Reading substitutions in a minibinder for a NUDIX hydrolase

The target is a NUDIX hydrolase from a Candidatus Woesearchaeota archaeon.

Target sequence: MENNKFGLGVIVCIFNRDFSKIFLLKRNKAKRDLNKADWGNPGGRVEWGEKLAEACVREVKEESGIDLDPKQLKLLNIKEITENPIAPTVHFLQFIYVAKIDPIEKIILNEESEEYGWFNLKELPDKTLDPKEDLIKLSIVAKKKFSEDEN

Starting binder sequence: MSEESKTPSEILEEAVEAVVKFFKENGLEEFLREQAPWEYPDLSEEEREKVEEERMLAVLALLFAIMFGIDDEEELRKLAEEAKKKLMEESEE

Every structure and every effect on binding described here is computed, not measured.

Design 1. What does p.Leu12Arg + p.Glu45Asp + p.Leu62Gln + p.Asp71Arg do to the starting binder?

Prediction: Predicted affinity is higher, and this becomes the template, the best design so far and the one edited next. In binder helix 3, Leu62 lay against target Glu80, His91 and Leu93. Gln62 still reaches all of them and hydrogen-bonds to Glu80 and His91, so an amide plausibly suits this partly polar patch. Binder Arg71 newly meets target Phe6, and binder Gln35 gains a hydrogen bond to the target's Leu76 backbone. Binder positions 12 and 45 make no lasting contact.

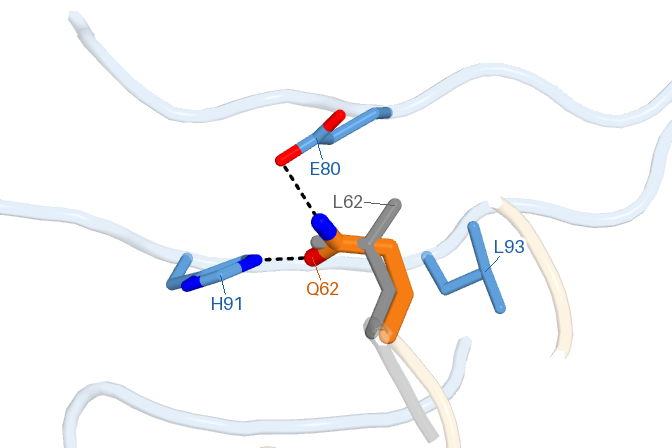
Binder p.Leu62Gln beside target Glu80, His91 and Leu93, with the old side chain gray, the new one orange and target residues blue. Throughout, dashed lines are the polar contacts of just the one model drawn; some don't hold up in repeat predictions, and the text doesn't count them.

Design 2. How does the template respond to p.Leu28Ile + p.Leu63Met?

Prediction: Predicted binding is weaker, so the template stays. Binder position 28, in helix 2, still touches target Phe95, while Met63 trades target Leu93 for Leu8. Binder Glu25, Gln35 and Trp38 also lose contacts, suggesting that side-chain shape matters even when hydrophobicity is preserved.

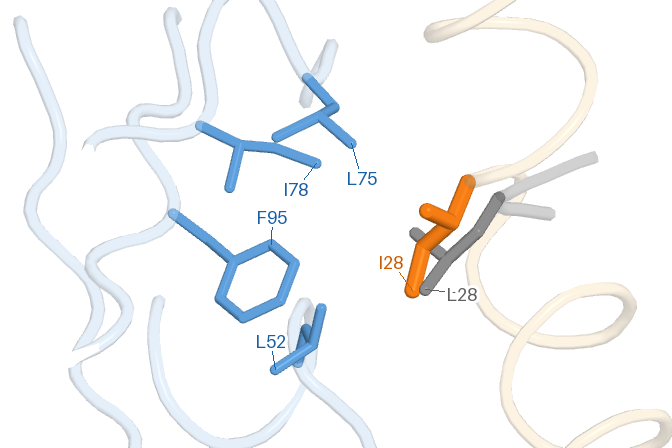
Binder p.Leu28Ile near target Leu52, Leu75, Ile78 and Phe95.

Design 3. What follows from p.Phe22Tyr + p.Asn26Lys + p.Leu63Ile + p.Gly69Leu?

Prediction: The set is predicted to be severely damaging and is dropped. The binder cannot be placed reliably, so its new contacts are unknown. In template helix 1, Phe22 rests on target Leu8 and Leu52, and Asn26 hydrogen-bonds to the Leu52 backbone. An added hydroxyl or a long, charged lysine may fit poorly there.

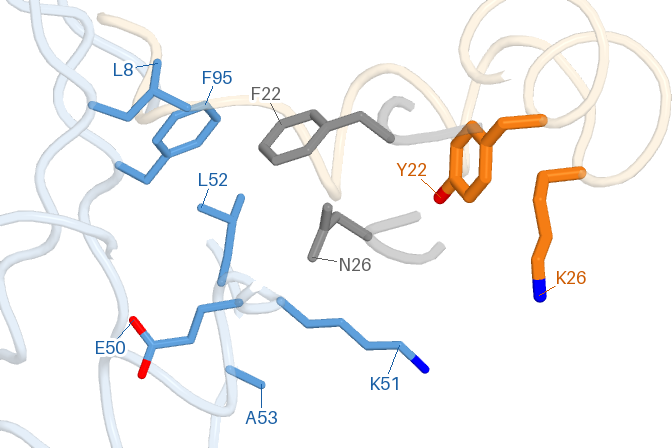
Binder p.Phe22Tyr + p.Asn26Lys, overlaid on the template pose near target Leu8, Lys51 and Leu52.

Design 4. What is the effect of p.Phe31Met + p.Ile66Val?

Prediction: The pair is predicted to impair binding and is not kept. Binder Phe31 spans the target strand from Leu75 to Ile78, whereas Met31 misses Asn77, perhaps for lack of a broad ring. Binder Val66 exchanges target Leu93 for His91. The binder also loses Glu25's contact with target Lys51 and Gln62's hydrogen bond to target His91.

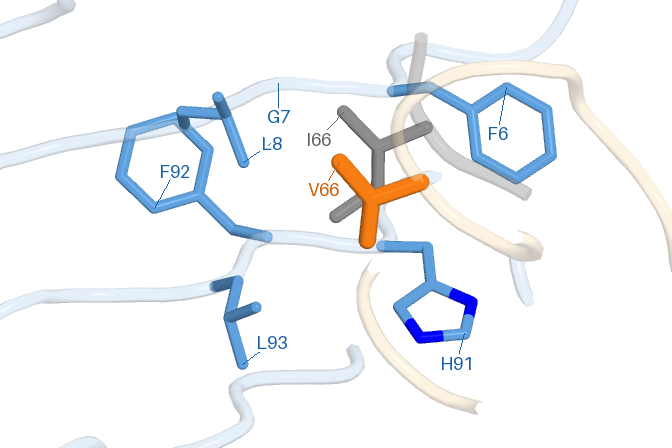
Binder p.Ile66Val among target Phe6, Gly7, Leu8, His91 and Leu93.

Design 5. How does p.Glu25Met + p.Gln35Asn + p.Val59Ala fare?

Prediction: Predicted affinity is much lower, and the template stands. Binder Gln35 hydrogen-bonded to target Asn77 and the Leu76 backbone, but the shorter Asn35 makes neither bond. Binder Ala59 gives up valine's contact with target Ile78. Met25 still touches target Lys51, without a complementary charge. Lost reach and lost charge could both contribute.

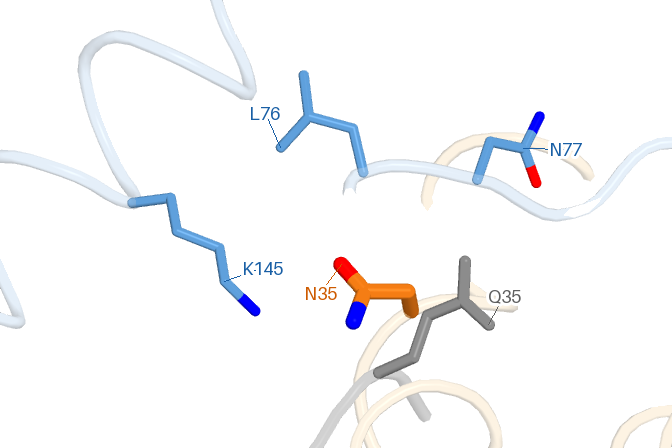
Binder p.Gln35Asn near target Leu76, Asn77 and Lys145.

Design 6. What happens with p.Asn26Met + p.Gln62Asn + p.Leu63Trp + p.Gly69Phe?

Prediction: Predicted binding is far weaker, with no dependable pose, and the set is discarded. In the binder, Met26 lacks the amide that faced the target's Leu52 backbone, Asn62 may fall short of target Glu80, and Trp63 may crowd target Leu93. These possibilities cannot be separated.

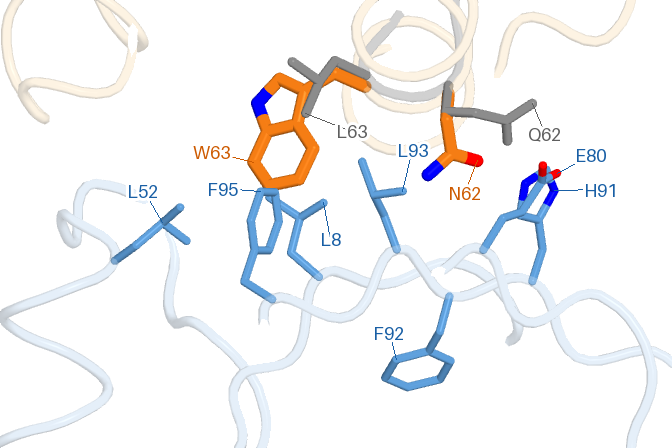
Binder p.Gln62Asn + p.Leu63Trp, overlaid on the template pose near target Leu8, Glu80, His91 and Leu93.

Design 7. Where does p.Leu28Phe + p.Arg55Gln + p.Gln62Ser lead?

Prediction: It is predicted to impair binding greatly and is set aside. The complex is too uncertain to interpret. In the template, binder Arg55 hydrogen-bonds to target Asn77 and the Ile78 backbone. Shortening both it and Gln62 could break polar links, while Phe28 adds bulk beside target Phe95.

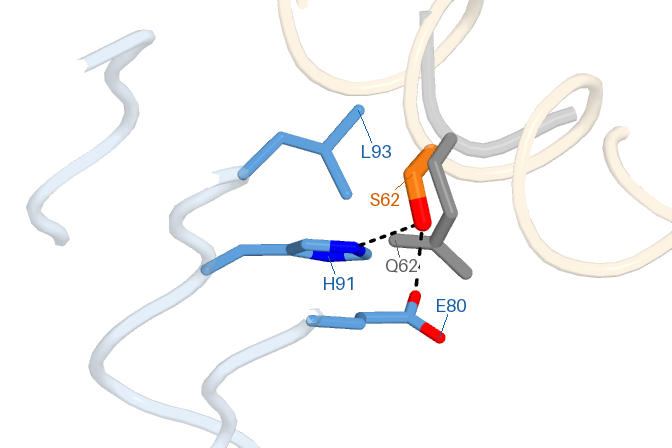
Binder p.Gln62Ser with target Glu80, His91 and Leu93.

Design 8. What does p.Glu25Asp + p.Pro37Ala + p.Ile66Val do?

Prediction: The combination is predicted to be advantageous and becomes the template. Binder Asp25 keeps an acid beside target Lys51. Ala37 makes no steady contact, although removing proline may favor helix 2. Val66 leaves target Phe6 and gains His91, while binder Phe22 reaches target Phe95 and binder Met67 reaches target Leu8. The Gln35 bond to target Leu76 and the Gln62 bond to target His91 disappear, so neither seems essential. Val66 also appeared in design 4, so its own contribution is unresolved.

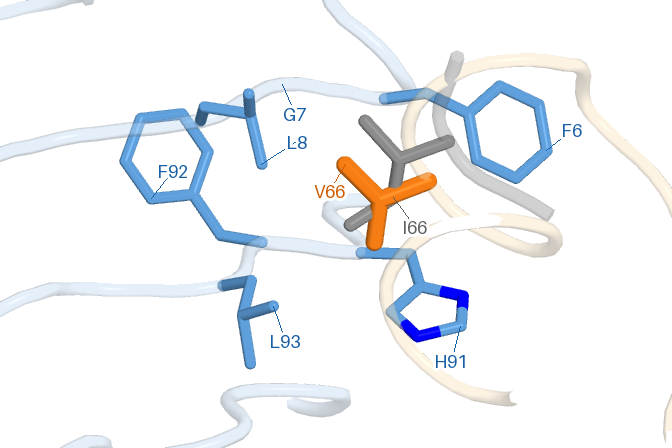
Binder p.Ile66Val beside target Phe6, Gly7, Leu8, His91 and Leu93.

Design 9. How does this template take p.Asp25Tyr + p.Phe31Tyr + p.Gly69Thr?

Prediction: Predicted affinity is lower, and nothing is carried forward. Binder Tyr25 loses the negative charge and only grazes target Lys51. Tyr31, like Met31 earlier, misses target Asn77, so a ring alone seems insufficient. Thr69, in a binder loop, contacts target Phe6 more fully than glycine did, without rescuing the set.

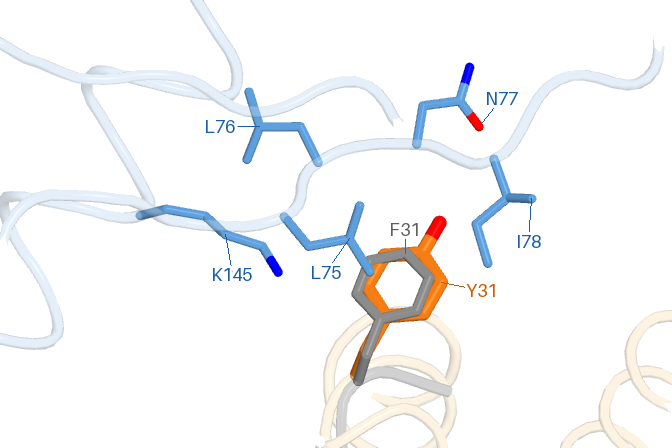
Binder p.Phe31Tyr along target Leu75, Leu76, Asn77 and Ile78.

Design 10. What comes of p.Asn26Asp + p.Val66Tyr + p.Met67Leu?

Prediction: Predicted binding is much weaker, leaving the template in place. Binder Asp26 retains the hydrogen bond to the target's Leu52 backbone, so that bond does not guarantee a good outcome. Tyr66 gains target Phe6 but loses His91 and Leu93, and Leu67 leaves target Leu8, merely brushing Trp48. Binder Phe22 also loses target Phe95. The large tyrosine may disrupt the fit against the target's strands.

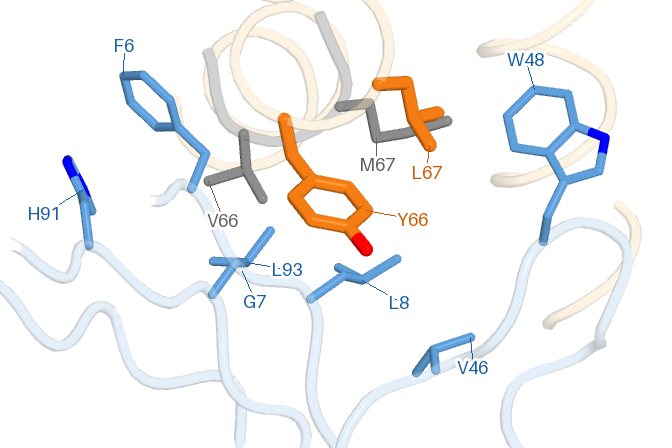
Binder p.Val66Tyr + p.Met67Leu near target Phe6, Leu8, Trp48, His91 and Leu93.

Design 11. What is expected from p.Asn26Arg + p.Glu34Ile?

Prediction: The pair is predicted to be highly damaging, yields no trustworthy pose and is dropped. Binder Ile34 cannot form the salt bridge that Glu34 made with target Lys145. Arg26 brings a long, positive side chain near target Lys51. Either could be costly.

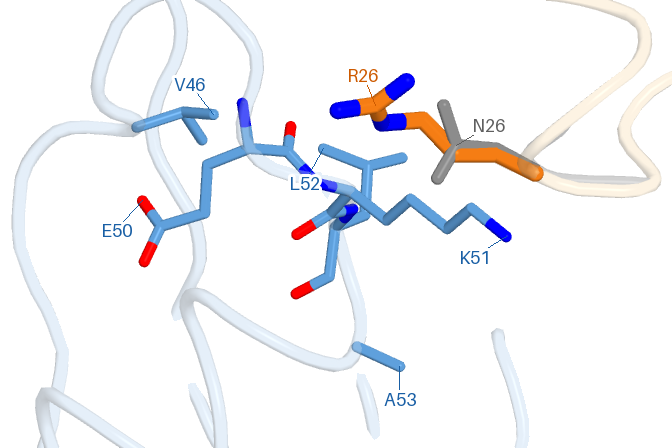
Binder p.Asn26Arg, overlaid on the template pose near target Glu50, Lys51 and Leu52.

Design 12. What about p.Asn26Leu + p.Leu28Ala + p.Gln35Ser?

Prediction: Predicted affinity is far lower, and the template is retained. The binder's position is uncertain, so any explanation is tentative. Its Leu26 side chain cannot hydrogen-bond to target Leu52, Ala28 offers little surface to target Phe95, and Ser35 is probably too short for target Asn77.

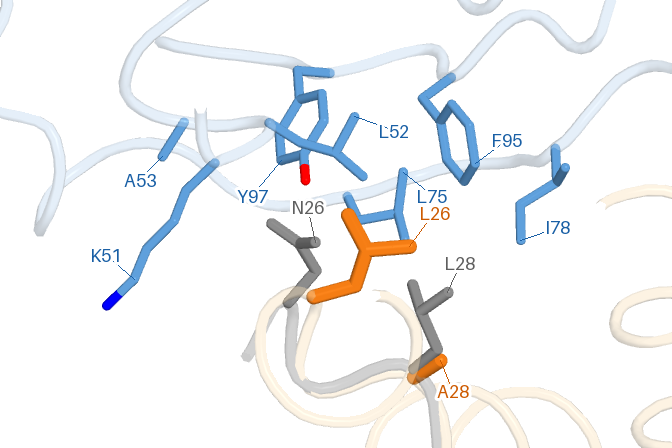
Binder p.Asn26Leu + p.Leu28Ala, overlaid on the template pose near target Leu52, Leu75, Ile78 and Phe95.

Design 13. How does p.Phe22Trp + p.Asp25Lys affect the complex?

Prediction: It is predicted to impair binding sharply and is not adopted. Both binder positions keep their partners, and Val66 merely shifts from target His91 to Phe6, so the contacts explain little. Lys25 may repel target Lys51, or Trp22 may be too large beside target Leu8, Leu52 and Phe95.

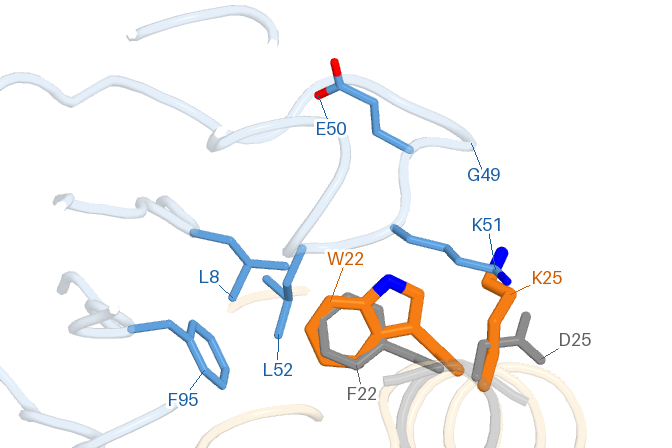
Binder p.Phe22Trp + p.Asp25Lys near target Leu8, Lys51, Leu52 and Phe95.

Design 14. What results from p.Leu28Arg + p.Leu63Phe + p.Ala65Val?

Prediction: Predicted binding is far weaker, no reliable arrangement emerges, and the template stays. Binder Arg28 puts charge where leucine met target Phe95. Phe63 and Val65 add bulk near target Leu93, Phe6 and His91, where room may be limited.

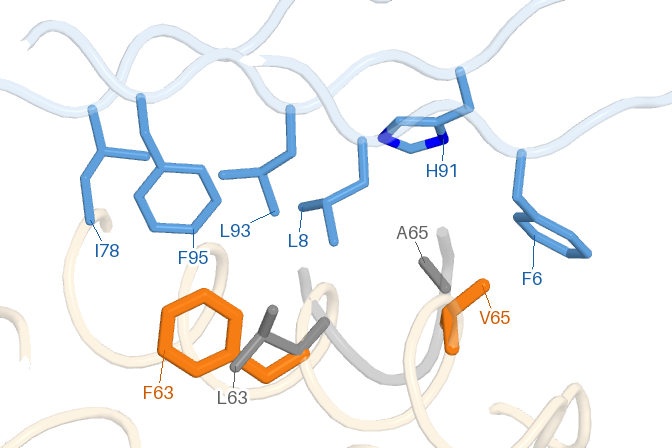
Binder p.Leu63Phe + p.Ala65Val, overlaid on the template pose near target Phe6, Leu8, His91 and Leu93.

Design 15. What does p.Trp38Leu + p.Glu92Arg bring?

Prediction: The pair is predicted to improve binding and becomes the template. Binder Leu38 keeps tryptophan's contact with target Lys144 but loses Val141, while Arg92, in helix 4, has no lasting target partner. Binder Arg71 now lies against target His91 and hydrogen-bonds to it. The smaller leucine might let the binder settle differently, though neither substitution is tested alone.

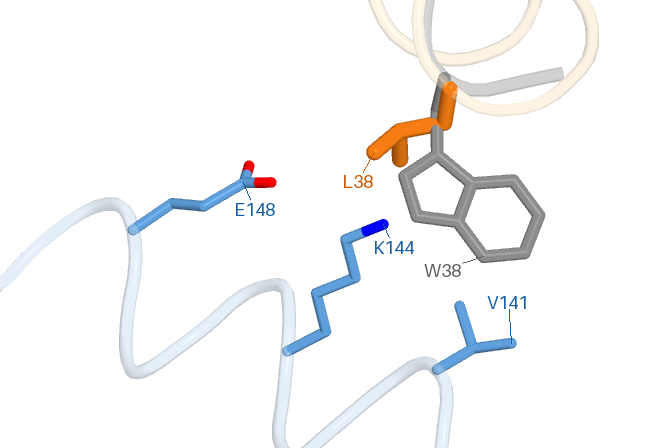
Binder p.Trp38Leu near target Val141, Lys144 and Glu148.

Design 16. How does the template respond to p.Glu3Leu + p.Glu74Ala?

Prediction: The pair is predicted to be tolerated, with essentially no change, so the template stays. Neither binder position, one in the N-terminal loop and one in helix 4, contacts the target steadily before or after.

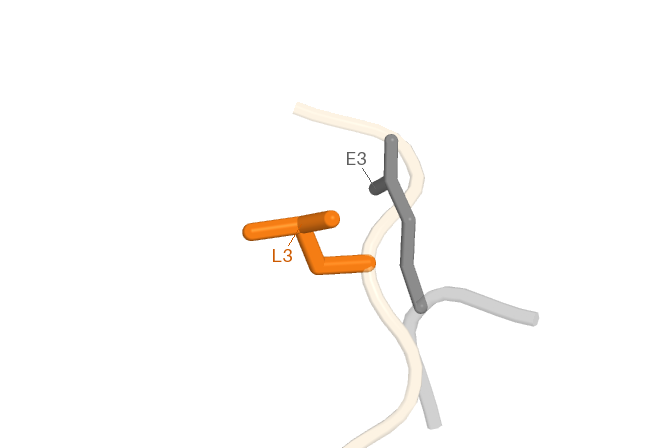
Binder p.Glu3Leu, with no target residue close enough to draw.

The best overall is design 15, which accumulates the substitutions of designs 1, 8 and 15. Its predicted binding is far stronger than that of the starting binder, and its interface is confidently modelled.

Final binder sequence: MSEESKTPSEIREEAVEAVVKFFKDNGLEEFLREQAALEYPDLSDEEREKVEEERMLAVLAQLFAVMFGIRDEEELRKLAEEAKKKLMEESRE

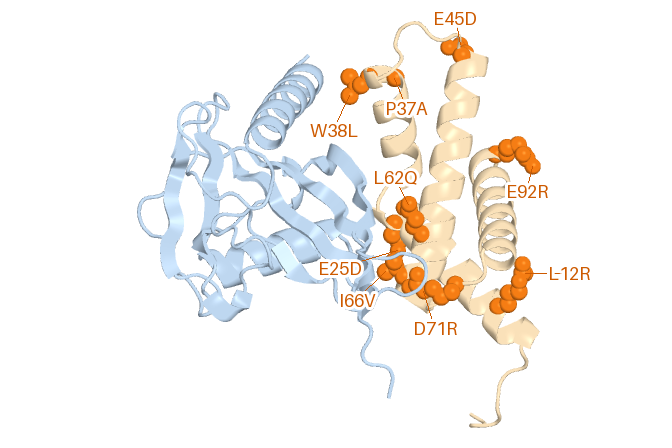
The whole final complex, with the target pale blue, the binder pale orange and side chains that differ from the start as orange spheres.

What does this target want from a binder? The predictions favor closely fitted hydrophobic side chains. Binder Phe22 covers target Leu8, Leu52 and Phe95, Leu28 meets Phe95, and Phe31 spans Leu75 to Ile78. From binder helix 3, Val59, Leu63, Val66 and Met67 cover target Ile78, Leu93, Gly7 and Leu8, while in helix 2 Leu38 suffices against target Lys144.

They also favor polar groups with the right reach: binder Asn26 at the target's Leu52 backbone, Gln35 at Asn77, Gln62 at Glu80, Arg71 at His91 and Glu34 at Lys145, with an acid at binder position 25 near target Lys51.

The predictions argue against replacing binder Asn26, Leu28, Phe31 or Leu63, shortening Gln35 or Gln62, enlarging position 22 or 66, and removing the acid at 25 or 34. Because every design combines substitutions, these preferences are inferred from patterns rather than isolated effects.